User: I have a nanobody designed against a UPF0033 domain-containing protein. How does it sit?

Target: MATQILDCIGLKCPQPSLKVTILAAKMKPGDVLEVVADCATFEKDIREWCGRAKKTLLWVREEGAKTKRIQIKF

Starting nanobody: EVQLLESGGGEVQPGGSLRLSCAASGFTVSDYSMHWYRQAPGKQREWVSTIYRNGVTHYAESVKGRFTISRDNAKNTLYLQMSSLRAEDTAVYYCARRDHYTYYLEVWGQGTLVTVKP

Predicted complex (target, then binder):
């Protein structure tokens, strides 16, 4: 099981969730995906993506005024 | 061909300082977002710091004011200056490079061990 990291700082929403969708096709069961982004709907978009994809959102952390880091378990 | 090699780890007393180096080959360090992560025994890999192409730096809350990320373009090397070290900073430290196309961190070094002895 491996942690993969997407650094989406500077991308506009919903680009981070689109990147998650593309990378998800290459993730293995049990892998952890970490995504960081600073656009306004990032957390909402990822929570919705997790619901649709049936993946577990492990945690959300704030890293500044606009920046959030999220881990997803596949 | 594309490689990252960390060095500078070692044993240090609490309150001490270390500078970690990450020598890059096969690419120019200033053309990429570069990252430090660490992994303590039995724990998940944890983000430490990032320097973006434009030179903007970000830090995890646990290391703000104690750690400084920098780069030396002439030596093609990424650095992490660590000061005021604490027992909880004990970990293997890794550097990583973000891919231009996928935005995920594909290239990692092998790591260098930092031990802060109580």
């Amino acid at each position: 099981m491996a942690t993969q990291i997407l650094d989406c700082i500077g991308l506009k929403c919903p680009q981070p969730s689109l990147k998650v969708t593309i990378l998800a096709a290459k993730m293995k069961p049990g892998d952890v995906l970490e995504v960081v982004a600073d656009c306004a709907t990032f957390e909402k978009d990822i929570r919705e993506w997790c619901g649709r994809a049936k993946k577990t959102l492990l945690w959300v952390r704030e890293e500044g005024a606009k920046t959030k880091r999220i881990q997803i378990k596949f | 061909e594309v490689q990252l090699l960390e060095s500078g780890g070692g044993e240090v007393q609490p309150g001490g300082s270390l500078r970690l180096s990450c020598a890059a080959s096969g690419f120019t360090v200033s053309d990429y977002s570069m990252h430090w992560y660490r992994q303590a025994p039995g724990k998940q890999r944890e983000w430490v710091s990032t320097i973006y192409r434009n030179g903007v730096t970000h830090y995890a809350e646990s290391v703000k004011g104690r750690f400084t990320i920098s780069r030396d373009n002439a030596k093609n090397t990424l650095y992490l200056q660590m000061s005021s070290l604490r027992a909880e900073d004990t970990a293997v430290y890794y550097c990583a490079r973000r891919d231009h196309y996928t935005y995920y961190l594909e290239v990692w070094g092998q790591g260098t061990l930092v031990t802060v002895k109580p």

Expert: With each chain numbered sequentially, CDR3 residues Tyr103 and Leu105 form backbone hydrogen bonds with a target strand at Asp7 and Ile5. The binder's His35, Tyr52 and Arg98 also hydrogen-bond to that aspartate. Framework residues Tyr37 and Trp108 rest against target Ile5, and Trp47 against target Glu63 and Arg69. All structures and binding effects here are computed predictions, not measurements.

User: What does Y103W/L105I do?

Expert: Y103W/L105I ranks far lower than the starting design, our template. Tyr103 lies against target Asp7, Leu11 and Lys19, and Leu105 against target Ile5. The variant has no reliable pose. A larger ring or a beta-branched side chain may disturb the strand pairing.

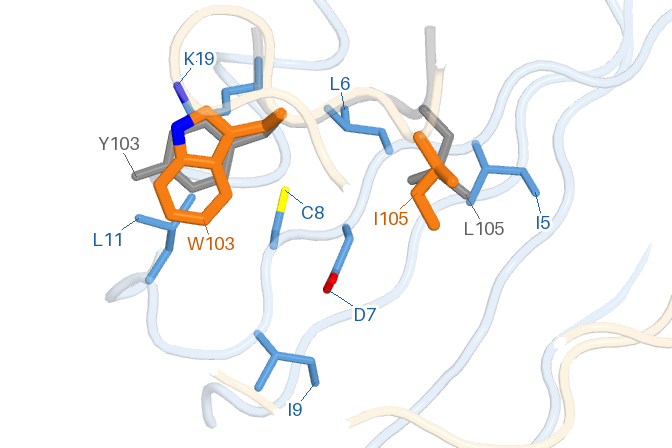
Y103W/L105I is shown with old side chains in gray, new ones in orange and target residues, including Ile5, Asp7 and Leu11, in blue. In every panel, a dashed line is a polar contact in that particular model; the text goes by what most predictions agree on, which may be fewer bonds.

User: And T102Y?

Expert: T102Y is predicted to destabilize the complex greatly. Thr102 only grazes target Leu6 and Lys19, yet with tyrosine the binder cannot be placed confidently. Those faint contacts do not explain the drop.

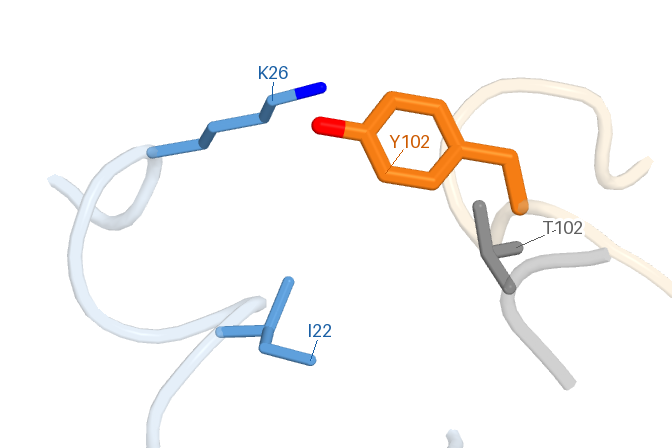
T102Y is overlaid on the template's pose near target Ile22 and Lys26.

User: How about Y101W/L105Y?

Expert: Y101W/L105Y ranks far below the template. Tyr101 originally bonds through its backbone to target Lys19, while Leu105 covers target Ile5. No dependable pose emerges, and either larger side chain could be responsible.

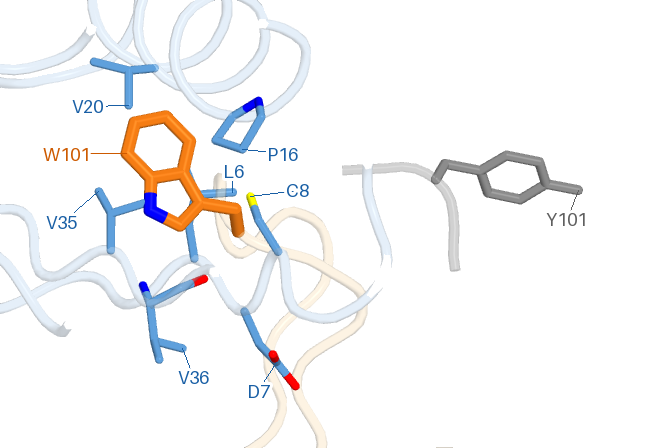
Y101W is overlaid on the template's pose near target Leu6, Cys8, Pro16 and Val20.

User: What happens with R98H/Y104F?

Expert: R98H/Y104F ranks much lower. It replaces the arginine that salt-bridges target Asp7 and strips the hydroxyl from a ring touching target Gln4 and Leu23. The new arrangement is uncertain. Histidine, shorter and mostly neutral, may suit the aspartate poorly, but its effect is not isolated.

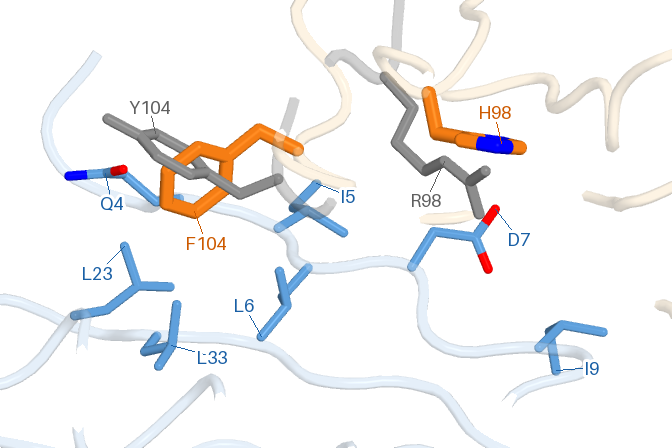
R98H/Y104F appears with target Gln4, Asp7 and Leu23.

User: And R98D alone?

Expert: R98D is predicted to destabilize the complex severely, and yields no trustworthy pose. Arg98 engages both the charge and the backbone of target Asp7, whereas a second aspartate would probably repel it.

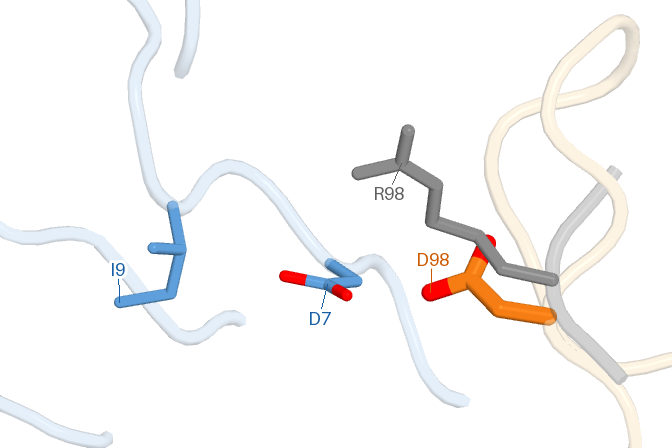
R98D appears beside target Asp7 and Ile9.

User: What about Y103W/Y104F?

Expert: Y103W/Y104F ranks far lower. The original rings together touch target Gln4, Asp7, Leu11, Lys19 and Leu23, while the variant finds no convincing placement. Aromatic character alone seems insufficient at one or both positions.

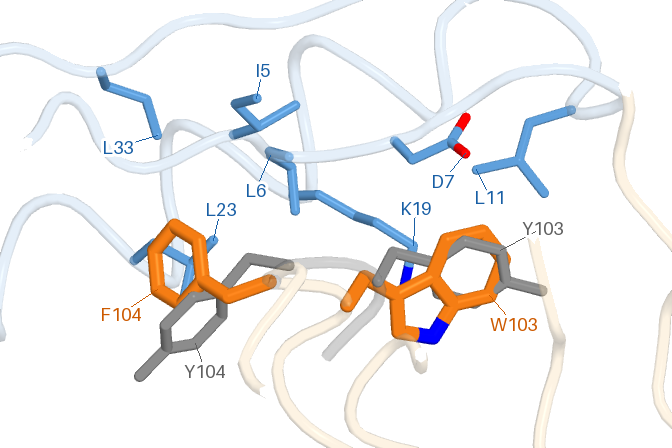
Y103W/Y104F is drawn with target Asp7, Leu11, Lys19 and Leu23.

User: How does H35N/Y103M fare?

Expert: H35N/Y103M ranks lower, so the start remains the template. Asn35 loses the histidine's hydrogen bond to target Asp7. Met103 keeps the backbone pairing and the contact with target Leu11, but trades packing against target Asp7 and Lys19 for Cys8. Looser enclosure of the aspartate may be the cost.

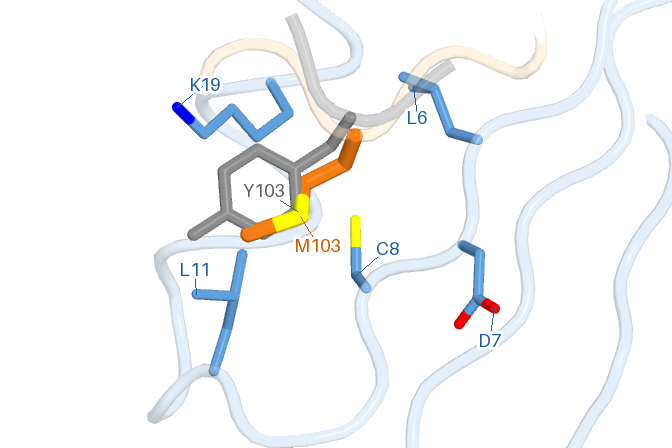
Y103M is shown among target Asp7, Cys8, Leu11 and Lys19.

User: And T102Y/E106D?

Expert: T102Y/E106D ranks higher and becomes the template. Where threonine hardly reached the target, Tyr102 rests on Ile22 of a target helix, plausibly burying nonpolar surface. Yet T102Y alone ranks far lower, so the ring apparently depends on E106D. Neither Glu106 nor Asp106 steadily touches the target, which leaves that dependence unexplained.

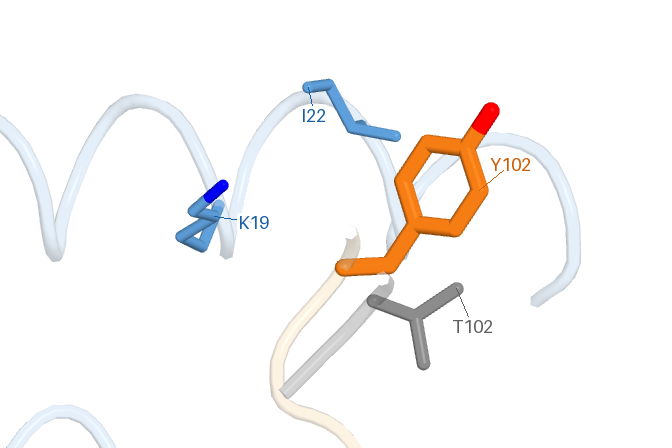
T102Y appears with target Lys19 and Ile22.

User: What does H58R do?

Expert: H58R is predicted to stabilize the complex and is carried forward in the template. In CDR2, His58 only brushes target Ile9, while arginine lies against it and salt-bridges target Glu63. These gains seem to outweigh the nearby positive charge of target Arg69 and the loss of binder Arg98's salt bridge.

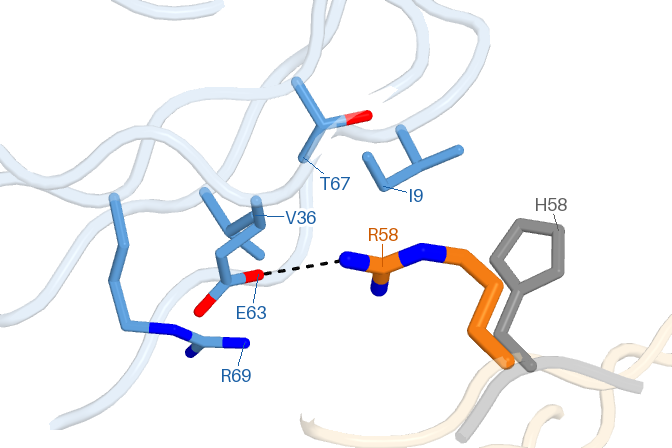
H58R is drawn with target Ile9, Glu63 and Arg69.

User: How about Y101E/L105D?

Expert: Y101E/L105D ranks far below this template. Glu101 retains the backbone bond to target Lys19, but Asp105 gives up leucine's packing and backbone pairing with target Ile5. Binder Tyr37 also loses its bond to target Arg69, while binder Gln44 picks up target Met1. A charge facing nonpolar Ile5 is the likelier problem, though Y101E may contribute.

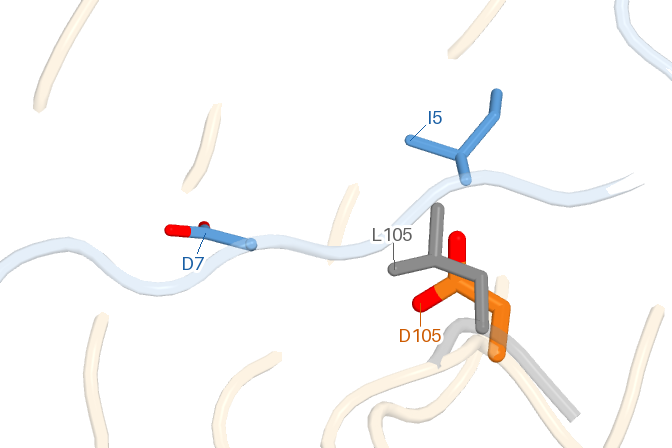
L105D appears beside target Ile5 and Asp7.

User: And R58V?

Expert: R58V is predicted to destabilize the complex greatly. Valine, short and uncharged, keeps neither the packing with target Ile9 nor the bridge to target Glu63. Binder Arg98 regains its salt bridge, apparently without compensating.

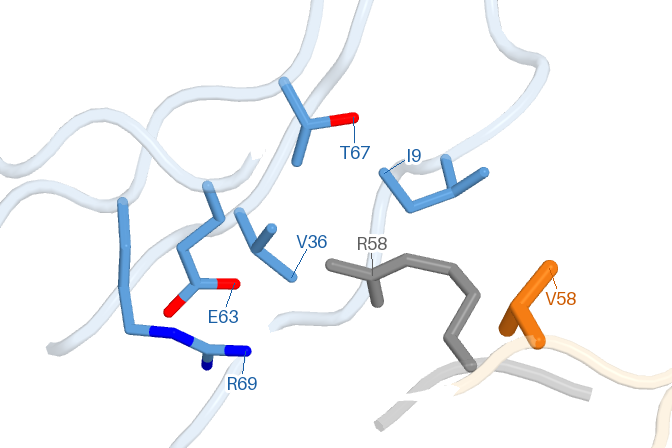
R58V is shown with target Ile9, Glu63 and Arg69.

User: What happens with Y52W/Y103Q?

Expert: Y52W/Y103Q ranks much lower. Trp52 holds target Ile9 but lets go of Asp7. Gln103 keeps its backbone bond and the contact with target Lys19, but stops covering target Asp7 and Leu11. Binder Arg58 also slips off Ile9, although Arg98's salt bridge returns. Lost packing is a plausible cause, with neither mutation isolated.

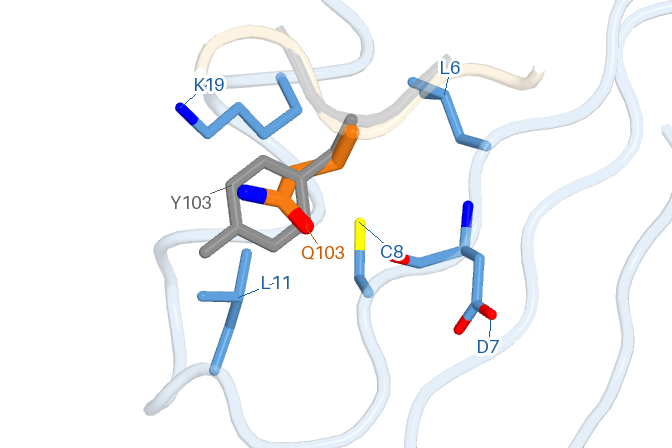
Y103Q is drawn among target Asp7, Leu11 and Lys19.

User: What about Y101F?

Expert: Y101F ranks about level with the template, which keeps tyrosine. The bond to target Lys19 comes from the backbone and survives, so the hydroxyl appears dispensable.

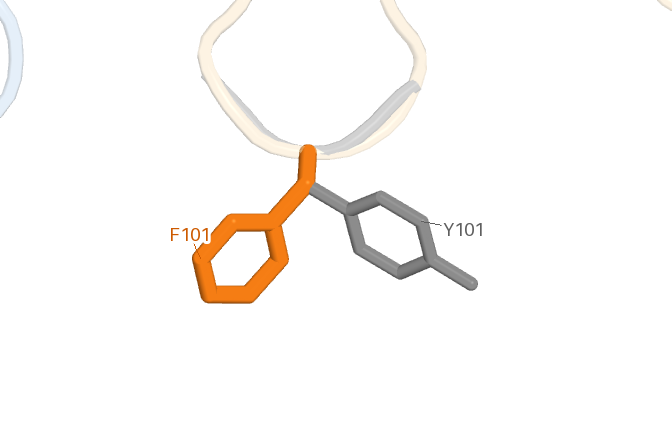
Y101F is shown with no target residue near enough to draw.

User: How does R98T/Y102H fare?

Expert: R98T/Y102H ranks far lower. Thr98 scarcely reaches target Asp7 and loses the bond to its backbone. His102 leaves target Ile22 and merely skims Leu6 and Lys19, while binder Tyr101 loses its bond to that lysine. Either smaller side chain could account for the drop.

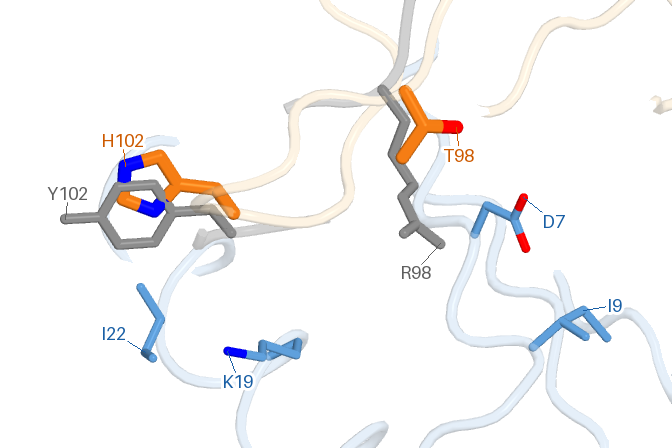
R98T/Y102H appears with target Asp7, Ile9, Lys19 and Ile22.

User: And Y52M?

Expert: Y52M leaves the ranking essentially unchanged and is not kept. Methionine gives up tyrosine's hydrogen bond to target Asp7 and only brushes Ile9. Meanwhile binder Arg98 recovers its salt bridge and binder Arg58 is no longer close to target Arg69, which may offset the loss.

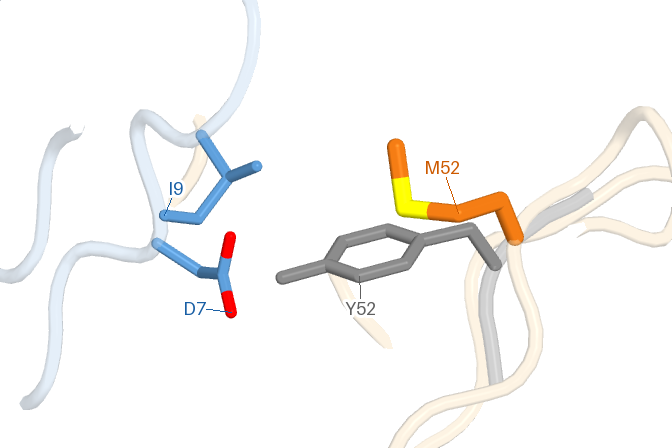
Y52M is drawn beside target Asp7 and Ile9.

User: What does R98I do?

Expert: R98I is predicted to destabilize the complex sharply. Isoleucine still touches target Asp7 but cannot hydrogen-bond to its backbone, and a bond from binder His35 to the aspartate does not make up for it. Since the template's Arg98 already lacks its salt bridge, arginine's reach and hydrogen bonding probably matter beyond its charge.

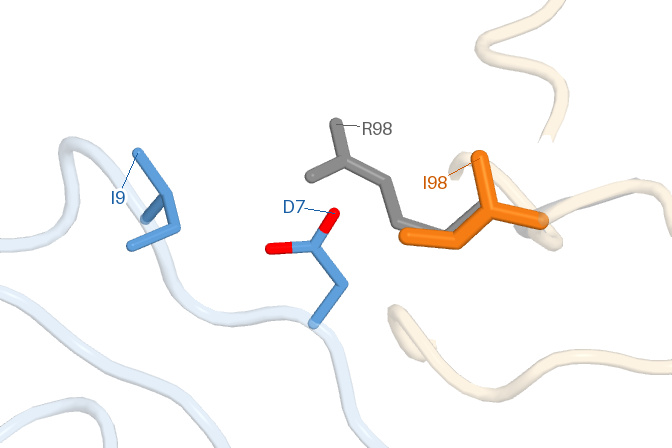
R98I is shown with target Asp7 and Ile9.

User: Which design is best overall?

Expert: The template carrying H58R/T102Y/E106D ranks far higher than the start and has a confidently predicted interface.

Its sequence: EVQLLESGGGEVQPGGSLRLSCAASGFTVSDYSMHWYRQAPGKQREWVSTIYRNGVTRYAESVKGRFTISRDNAKNTLYLQMSSLRAEDTAVYYCARRDHYYYYLDVWGQGTLVTVKP

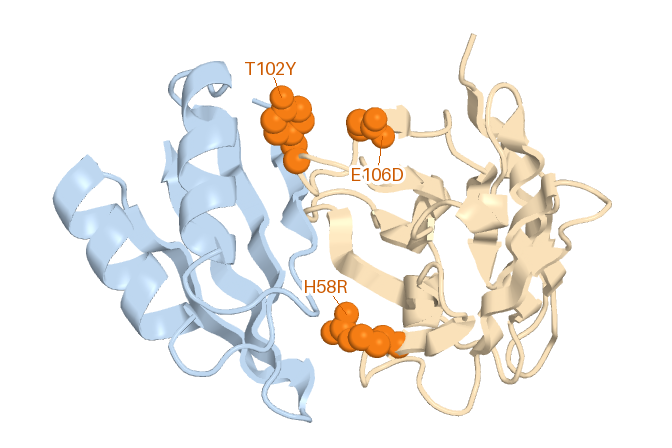
The whole complex shows the target in pale blue and the binder in pale orange, with the H58R/T102Y/E106D side chains as orange spheres.

User: What does this target want from a binder?

Expert: The predictions favor a CDR3 that pairs with the target strand, with Tyr103 covering target Asp7, Leu11 and Lys19, and nonpolar Leu105 joining framework aromatics around target Ile5. They also favor two long, hydrogen-bonding arginines: Arg98 reaching the backbone of target Asp7, and Arg58 spanning target Ile9 and Glu63. Tyr102 against target Ile22 is favored only alongside binder Asp106. There is some freedom at binder positions 101 and 52, which tolerate phenylalanine and methionine respectively.

The predictions disfavor shorter or acidic replacements for Arg98 and a short side chain at 58. Every variant altering Tyr103 or Leu105 also ranks lower, though always with a second mutation, so extra bulk or lost packing at those positions is best avoided.